# Nanobody recognition of a KTSC domain

The target is a KTSC domain-containing protein from Sphingomonadaceae, possibly a single domain of it: MPSSVIRRFDYDERDQRLDIEFVSGNRYSYHQVPARIATALRAATSKGSFFNRRIRDHFAFTRREAD

Its site consists of strand residues and their adjoining loops. The starting binder is a nanobody: QVQLVESGGGLVQAGGSLRLSCAVSGRIASNRAIGWFRQAPGKEREFVATIAGINGFGLYADSVKGRFTISRDTAKNMVFLQMNSLKIEDTALYYCAVNKSRYGALDTKAEEYKYWGQGTQVTVSS

Predicted structure:
């Protein structure tokens, strides 16, 4: 499983897809993520802690290829 | 001890339908994806479809999109592959397997899977 230190993320509400890039360079797309989870991640004081608690192991993901 | 047993294969005419089942015995993490692969004689094993354990999200090979549907009954620890509009090129030995990732990865490469079944033969005739 990737590092929990998030470099950046983006949420596509139409597809309910949460795209996360970790500082390690790993890029994942999390599927069927409700908008409320993305909003909470954006508001979280510790995004890594939120990811581990609410996103990791809760949503299926695909691996994105790096450039 | 984890075992996967495929069933539901058989001989079917082109345009027909079959439903494959994958029964998983033993304990695996409920969030692991379960995938279907197929291998025709003289060809490499090919990804068909995979399904998430958590929210049922499915990912399909382009060659089967719109014709095949993967589904999961988590209570019965079973995964199904509904195959409609079958073509002669769908003829293959079909395997199910469990993704190595316990974190819900949906991989299309066979090397990312383990606990392979023995396969069920699907033969599509004209």
């Amino acid at each position: 499983m990737p590092s929990s230190v998030i470099r950046r993320f983006d949420y596509d509400e139409r597809d309910q897809r949460l795209d996360i890039e970790f500082v390690s360079g790993n890029r994942y797309s999390y599927h069927q993520v409700p908008a409320r989870i993305a909003t909470a991640l954006r508001a979280a004081t510790s995004k890594g802690s939120f990811f581990n608690r609410r996103i990791r192991d809760h949503f299926a993901f695909t691996r994105r290829e790096a450039d | 001890q984890v075992q996967l047993v495929e069933s539901g294969g058989g001989l079917v005419q082109a345009g027909g339908s079959l439903r494959l089942s994958c029964a998983v015995s033993g304990r695996i993490a409920s969030n692991r994806a379960i995938g279907w692969f197929r291998q025709a004689p003289g060809k490499e094993r090919e990804f068909v479809a995979t399904i998430a354990g958590i929210n049922g999200f499915g990912l399909y090979a382009d060659s089967v999109k719109g014709r095949f549907t993967i589904s999961r009954d988590t209570a019965k620890n079973m995964v199904f592959l509904q195959m409609n509009s079958l073509k002669i090129e769908d003829t293959a030995l079909y395997y199910c397997a469990v993704n190595k990732s316990r974190y819900g990865a949906l991989d299309t490469k066979a090397e990312e899977y383990k606990y392979w079944g023995q396969g069920t033969q699907v033969t599509v005739s004209s």

Numbering is sequential along each chain. In the binder's CDR3 loop, Gly104 and Leu106 form backbone hydrogen bonds with target Phe61, and Asp107 makes a salt bridge with target Arg63. CDR2 meets target His31, Gln32, His58 and Phe59. Every binding outcome here comes from evaluating a predicted interface, so structures and outcomes alike are computed rather than measured.

Each candidate is built on the working design, the best so far, and compared with it. Swaps carry forward only where stated.

1. Arg102Lys is predicted to leave binding about the same. The CDR3 arginine only grazes target Asp57, and lysine keeps the charge without making a lasting contact, so little seems to be at stake.

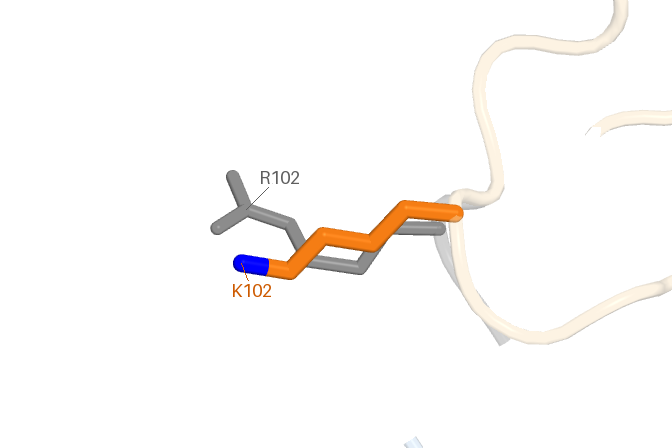
Arg102Lys, with the old side chain gray and the new one orange; target residues, blue in other close-ups, are too distant to appear. Only one of the repeated predictions is pictured each time, with dashes for its possible hydrogen bonds; the text follows the consensus of the predictions, so the two can differ.

2. Ser101Asp+Ala105Val+Leu106Arg is predicted to diminish binding. Beforehand, binder Ala105 rests on target Phe61 and binder Leu106 on target Ala60 and Thr62, while Ser101 is peripheral. The candidate cannot be placed reliably. Added bulk or charge may disturb the pairing of CDR3 with the target strand.

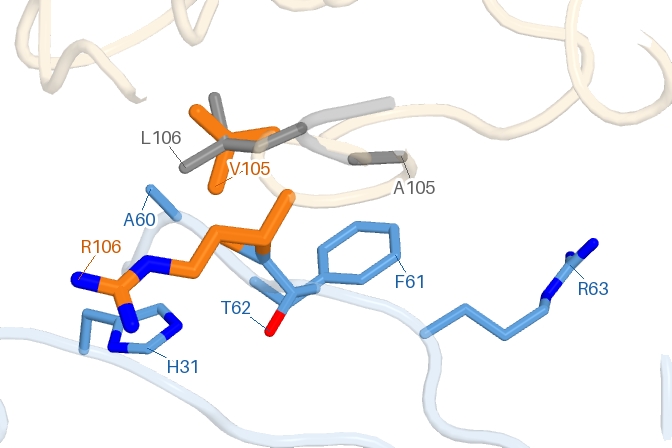
Leu106Arg and Ala105Val beside target Ala60, Phe61 and Thr62.

3. On its own, Leu106Arg is also predicted to diminish binding. No dependable pose emerges, so this swap suffices to unsettle the model. A long, charged side chain probably suits the target's Ala60 and Thr62 less well than nonpolar leucine does.

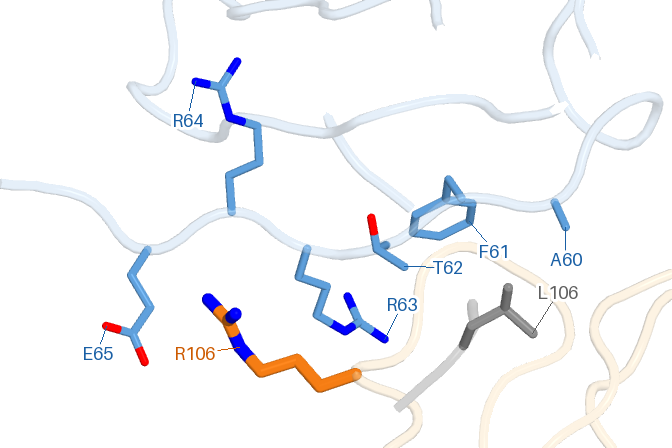
Leu106Arg, overlaid on the working design's pose, with target Ala60 through Glu65.

4. With Lys114Glu, predicted binding is essentially unchanged. The CDR3 lysine has no stable target contact, which may explain the tolerance of charge reversal, although the candidate's placement is uncertain.

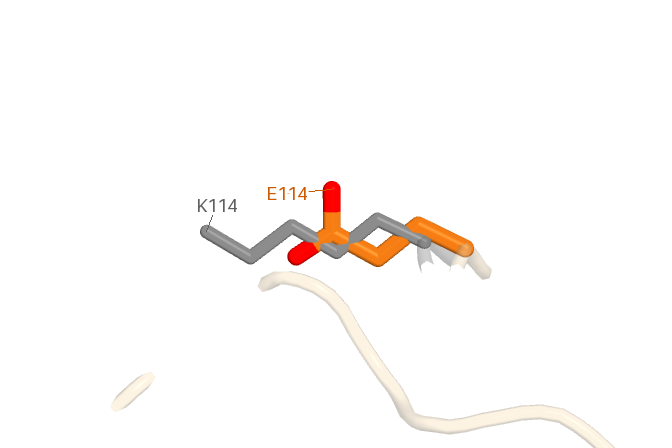
Lys114Glu, with no target residue near enough to draw.

5. The combination Leu59Met+Tyr103Phe+Leu106Lys is predicted to diminish binding. Binder Tyr103 hydrogen-bonds to target Arg56, and phenylalanine lacks its hydroxyl. Lysine brings charge into the packing at binder position 106, while CDR2's Leu59 only brushes target Thr62. The new contacts are unresolved, and no swap can be singled out.

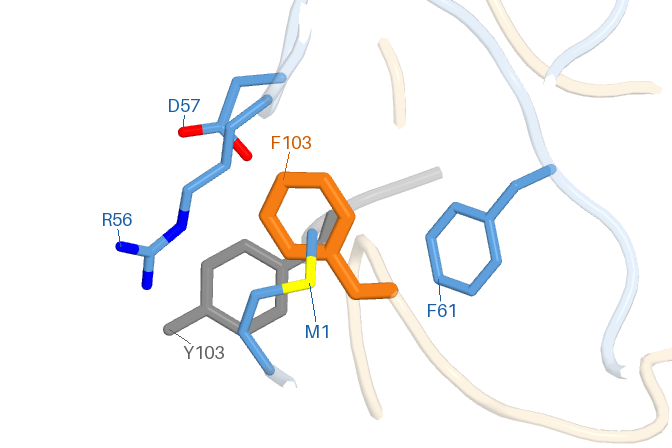
Tyr103Phe, overlaid on the working design's pose, with target Met1, Arg56, Asp57 and Phe61.

6. Asn55Ile+Leu106Phe is predicted to diminish binding. CDR2's Asn55 hydrogen-bonds to target Gln32 and the backbone of target His31, which an isoleucine side chain cannot do. Phenylalanine keeps position 106 nonpolar but enlarges it. With no trustworthy pose, either swap could be responsible.

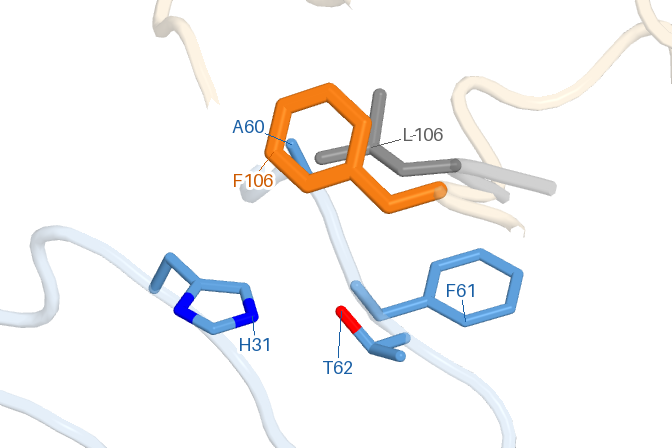
Leu106Phe with target His31, Ala60, Phe61 and Thr62.

7. The single swap Leu106Tyr is predicted to diminish binding as well. Leucine's fit against target Ala60 and Thr62 gives way to an uncertain arrangement. Since a neutral ring fares poorly, as charged arginine does, size and shape probably matter here.

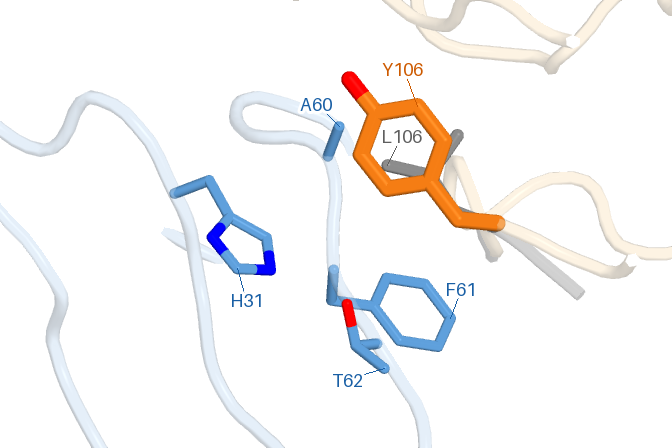
Leu106Tyr with target His31, Ala60, Phe61 and Thr62.

8. Gly56Asp+Phe57Tyr+Glu112Arg is predicted to boost binding and becomes the working design. In CDR2, Tyr57 preserves the ring's packing against target His31 and Gln32 and adds a hydrogen bond to that histidine. Binder position 56 stays out of steady contact. CDR3's Arg112, unlike the glutamate, lies against target Arg63; arginines can stack despite their like charges. Binder Asn31 also gains a hydrogen bond to the backbone of target Asp57. The credit cannot be divided among the swaps.

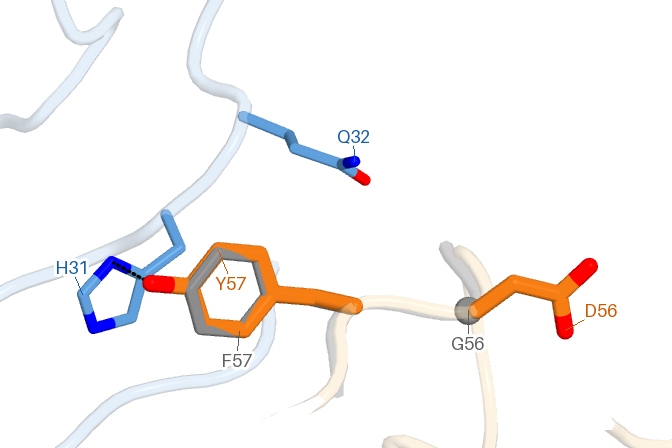
Phe57Tyr and Gly56Asp with target His31 and Gln32.

9. Ile54His+Tyr57His+Ala105Ile is predicted to diminish binding sharply. The outgoing CDR2 residues cover target His58, Phe59, His31 and Gln32, and the small CDR3 alanine sits against target Phe61. Altered CDR2 packing or crowding at the strand could explain the loss, but the modelled complex is too uncertain to tell.

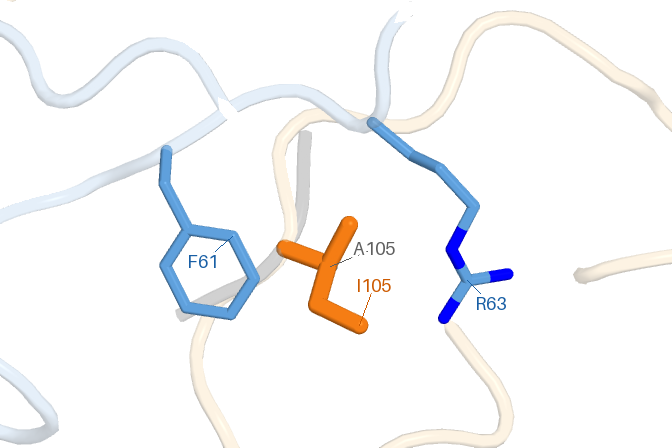
Ala105Ile with target Phe61 and Arg63.

10. Ile54Lys is predicted to boost binding greatly and is carried forward. Isoleucine lies against target His58 and Phe59. Lysine keeps the His58 packing and forms a backbone-to-backbone hydrogen bond with it. Meanwhile, binder Asn55 loses its contacts with target Gln32, and binder Tyr57 loses its hydrogen bond to target His31. The backbone pairing apparently outweighs these losses. Lysine, unbranched near the main chain, may let CDR2 settle into it.

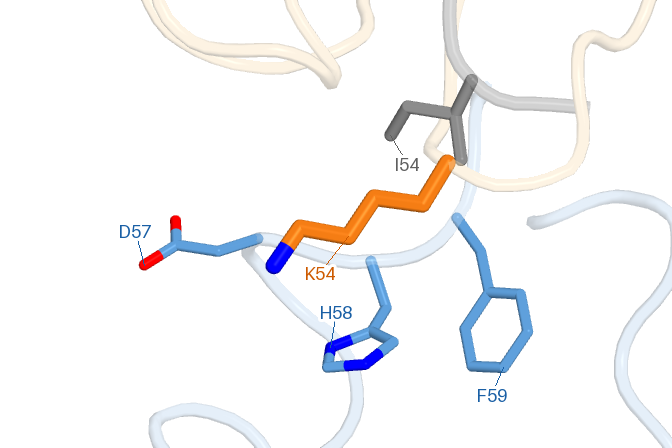
Ile54Lys with target Asp57, His58 and Phe59.

11. Together, Leu59Gly+Leu106Glu is predicted to diminish binding severely. Binder Leu106 now packs across target Ala60, Phe61 and Thr62, where burying a carboxylate would probably be costly. Glycine removes a marginal contact with target Thr62 and may loosen CDR2. No reliable pose distinguishes these effects.

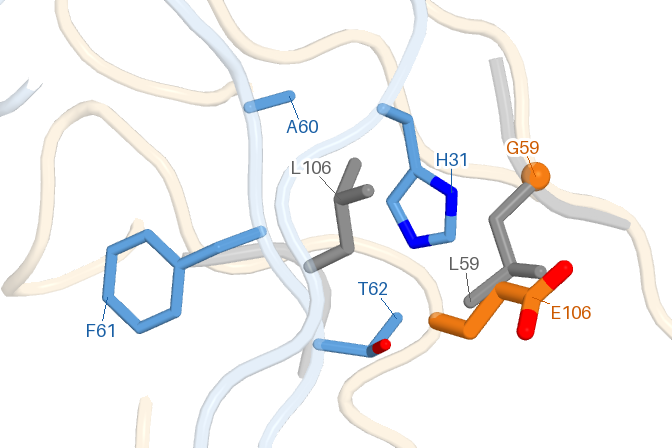
Leu106Glu and Leu59Gly, overlaid on the working design's pose, with target His31, Ala60, Phe61 and Thr62.

12. Ser101Asp+Leu106Tyr is predicted to diminish binding greatly. Binder Ser101 only skims target Arg63, whereas Leu106 lies along the target strand. The new contacts cannot be assigned. Tyrosine is the likelier cause, given candidate 7, though aspartate may contribute.

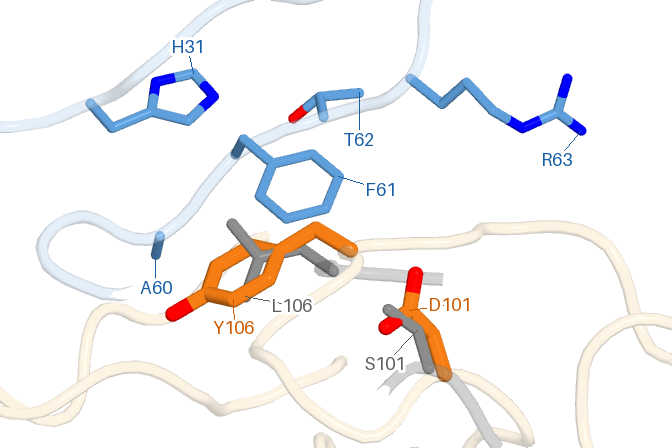
Leu106Tyr and Ser101Asp with target His31 and Ala60 through Arg63.

13. Lys54Glu+Tyr57Ala+Gly104Ser is predicted to diminish binding steeply. It reverses the charge beside target His58, removes the ring from target His31, Gln32 and Ala60, and adds a side chain where glycine pairs with target Phe61. Any of these might cause the loss, and the candidate has no well-defined placement.

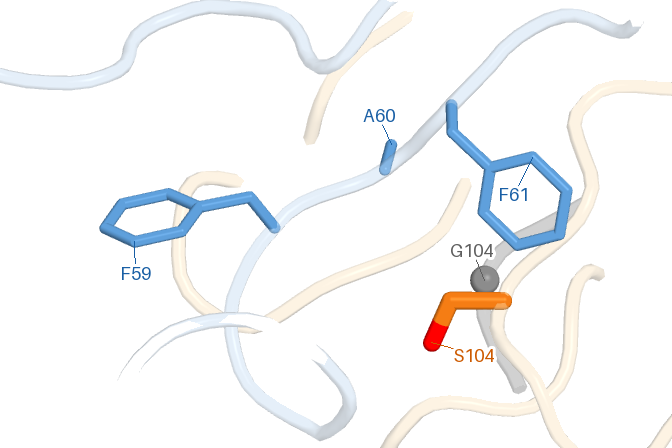
Gly104Ser, overlaid on the working design's pose, with target Phe59, Ala60 and Phe61.

14. In CDR1, Ala29Ser+Ile34Val is predicted to boost binding, and both swaps join the working design. Neither position holds a target contact before or after, but nearby binder Asn31 gains packing against target His58. A shift of the loop is plausible, although the contacts offer no direct explanation.

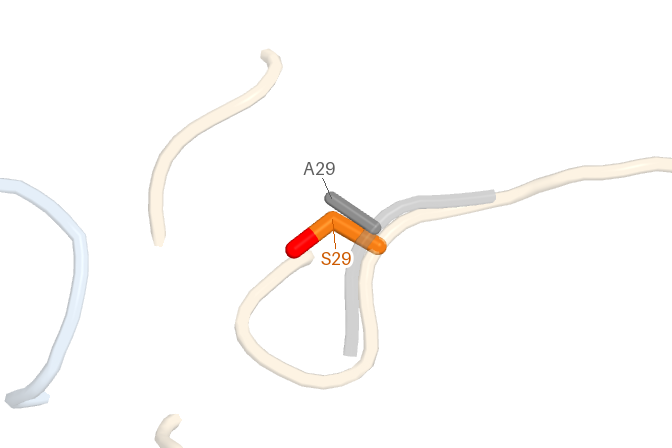
Ala29Ser, with no target residue near enough to draw.

15. Gly53Asn+Leu106Tyr is predicted to diminish binding sharply. CDR2's Gly53 lightly touches target His58, Phe59 and Ala60, perhaps leaving little room for asparagine. Tyrosine again replaces the leucine on the target strand, a swap already unfavorable alone. The pose is uncertain, as is asparagine's share in the loss.

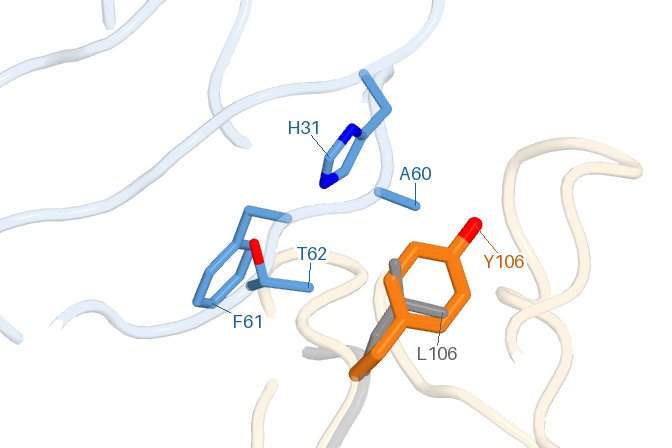
Leu106Tyr, overlaid on the working design's pose, with target His31, Ala60, Phe61 and Thr62.

16. Lys54Leu leaves predicted binding about level, so lysine stays. Leucine retains both the packing and the backbone hydrogen bond with target His58. Positive charge therefore seems dispensable at this binder position.

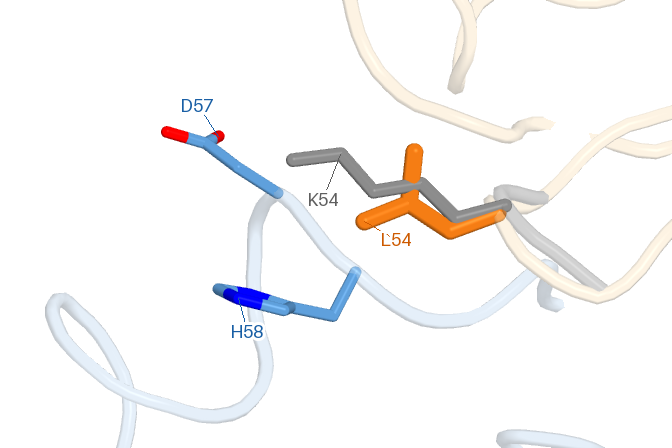
Lys54Leu with target Asp57 and His58.

17. The reversion Lys54Ile+Tyr57Phe is predicted to diminish binding greatly. Phenylalanine covers target His31 and Gln32 as tyrosine does. Isoleucine regains target Phe59 but loses the backbone bond to target His58. Candidates 10 and 16 point to binder position 54 as the likelier cause: isoleucine branches at its beta carbon, unlike lysine or leucine, and may restrict the main chain.

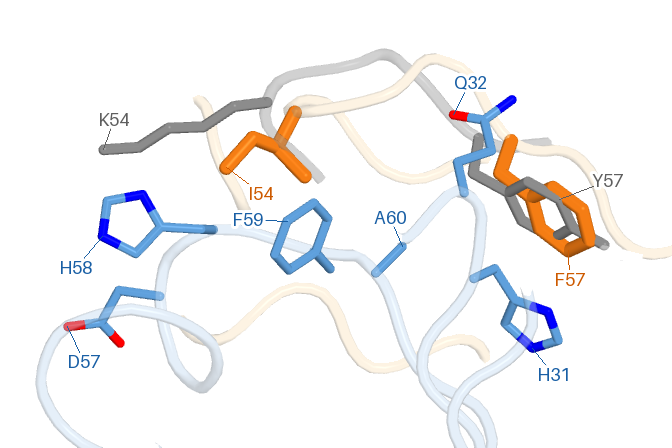
Lys54Ile and Tyr57Phe with target His31, Gln32 and Asp57 through Ala60.

The best design overall is candidate 14, which carries Ala29Ser+Ile34Val+Ile54Lys+Gly56Asp+Phe57Tyr+Glu112Arg. Its interface is modelled with confidence, and it is predicted to bind far better than the start.

Final sequence: QVQLVESGGGLVQAGGSLRLSCAVSGRISSNRAVGWFRQAPGKEREFVATIAGKNDYGLYADSVKGRFTISRDTAKNMVFLQMNSLKIEDTALYYCAVNKSRYGALDTKAERYKYWGQGTQVTVSS

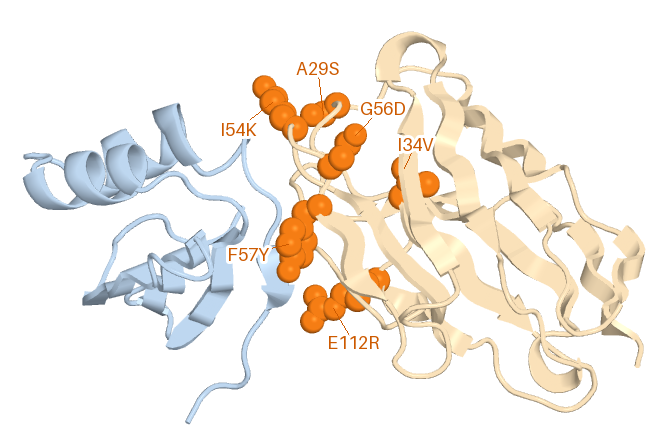
The final complex, with the target pale blue, the binder pale orange and side chains that differ from the start as orange spheres.

Against this target, the predictions favor backbone pairing supported by closely fitting side chains. In CDR3, Gly104 and Leu106 pair with target Phe61, small Ala105 rests against it, and acidic Asp107 meets target Arg63. Binder Tyr103 packs against target Arg56 and Asp57. Leucine is the preferred residue at binder position 106, where every candidate with a charged or aromatic replacement fares worse, although only arginine and tyrosine are tested alone.

In CDR2, the predictions favor lysine or leucine at position 54, both compatible with backbone pairing to target His58, and argue against isoleucine. An aromatic ring at binder position 57 covers target His31 and Gln32. Tyr57, Asp56, Arg112 and the CDR1 swaps are supported only in the groups in which they arrive. Enlarging binder Gly53, Gly104 or Ala105 also looks best avoided, though that evidence comes entirely from combined swaps.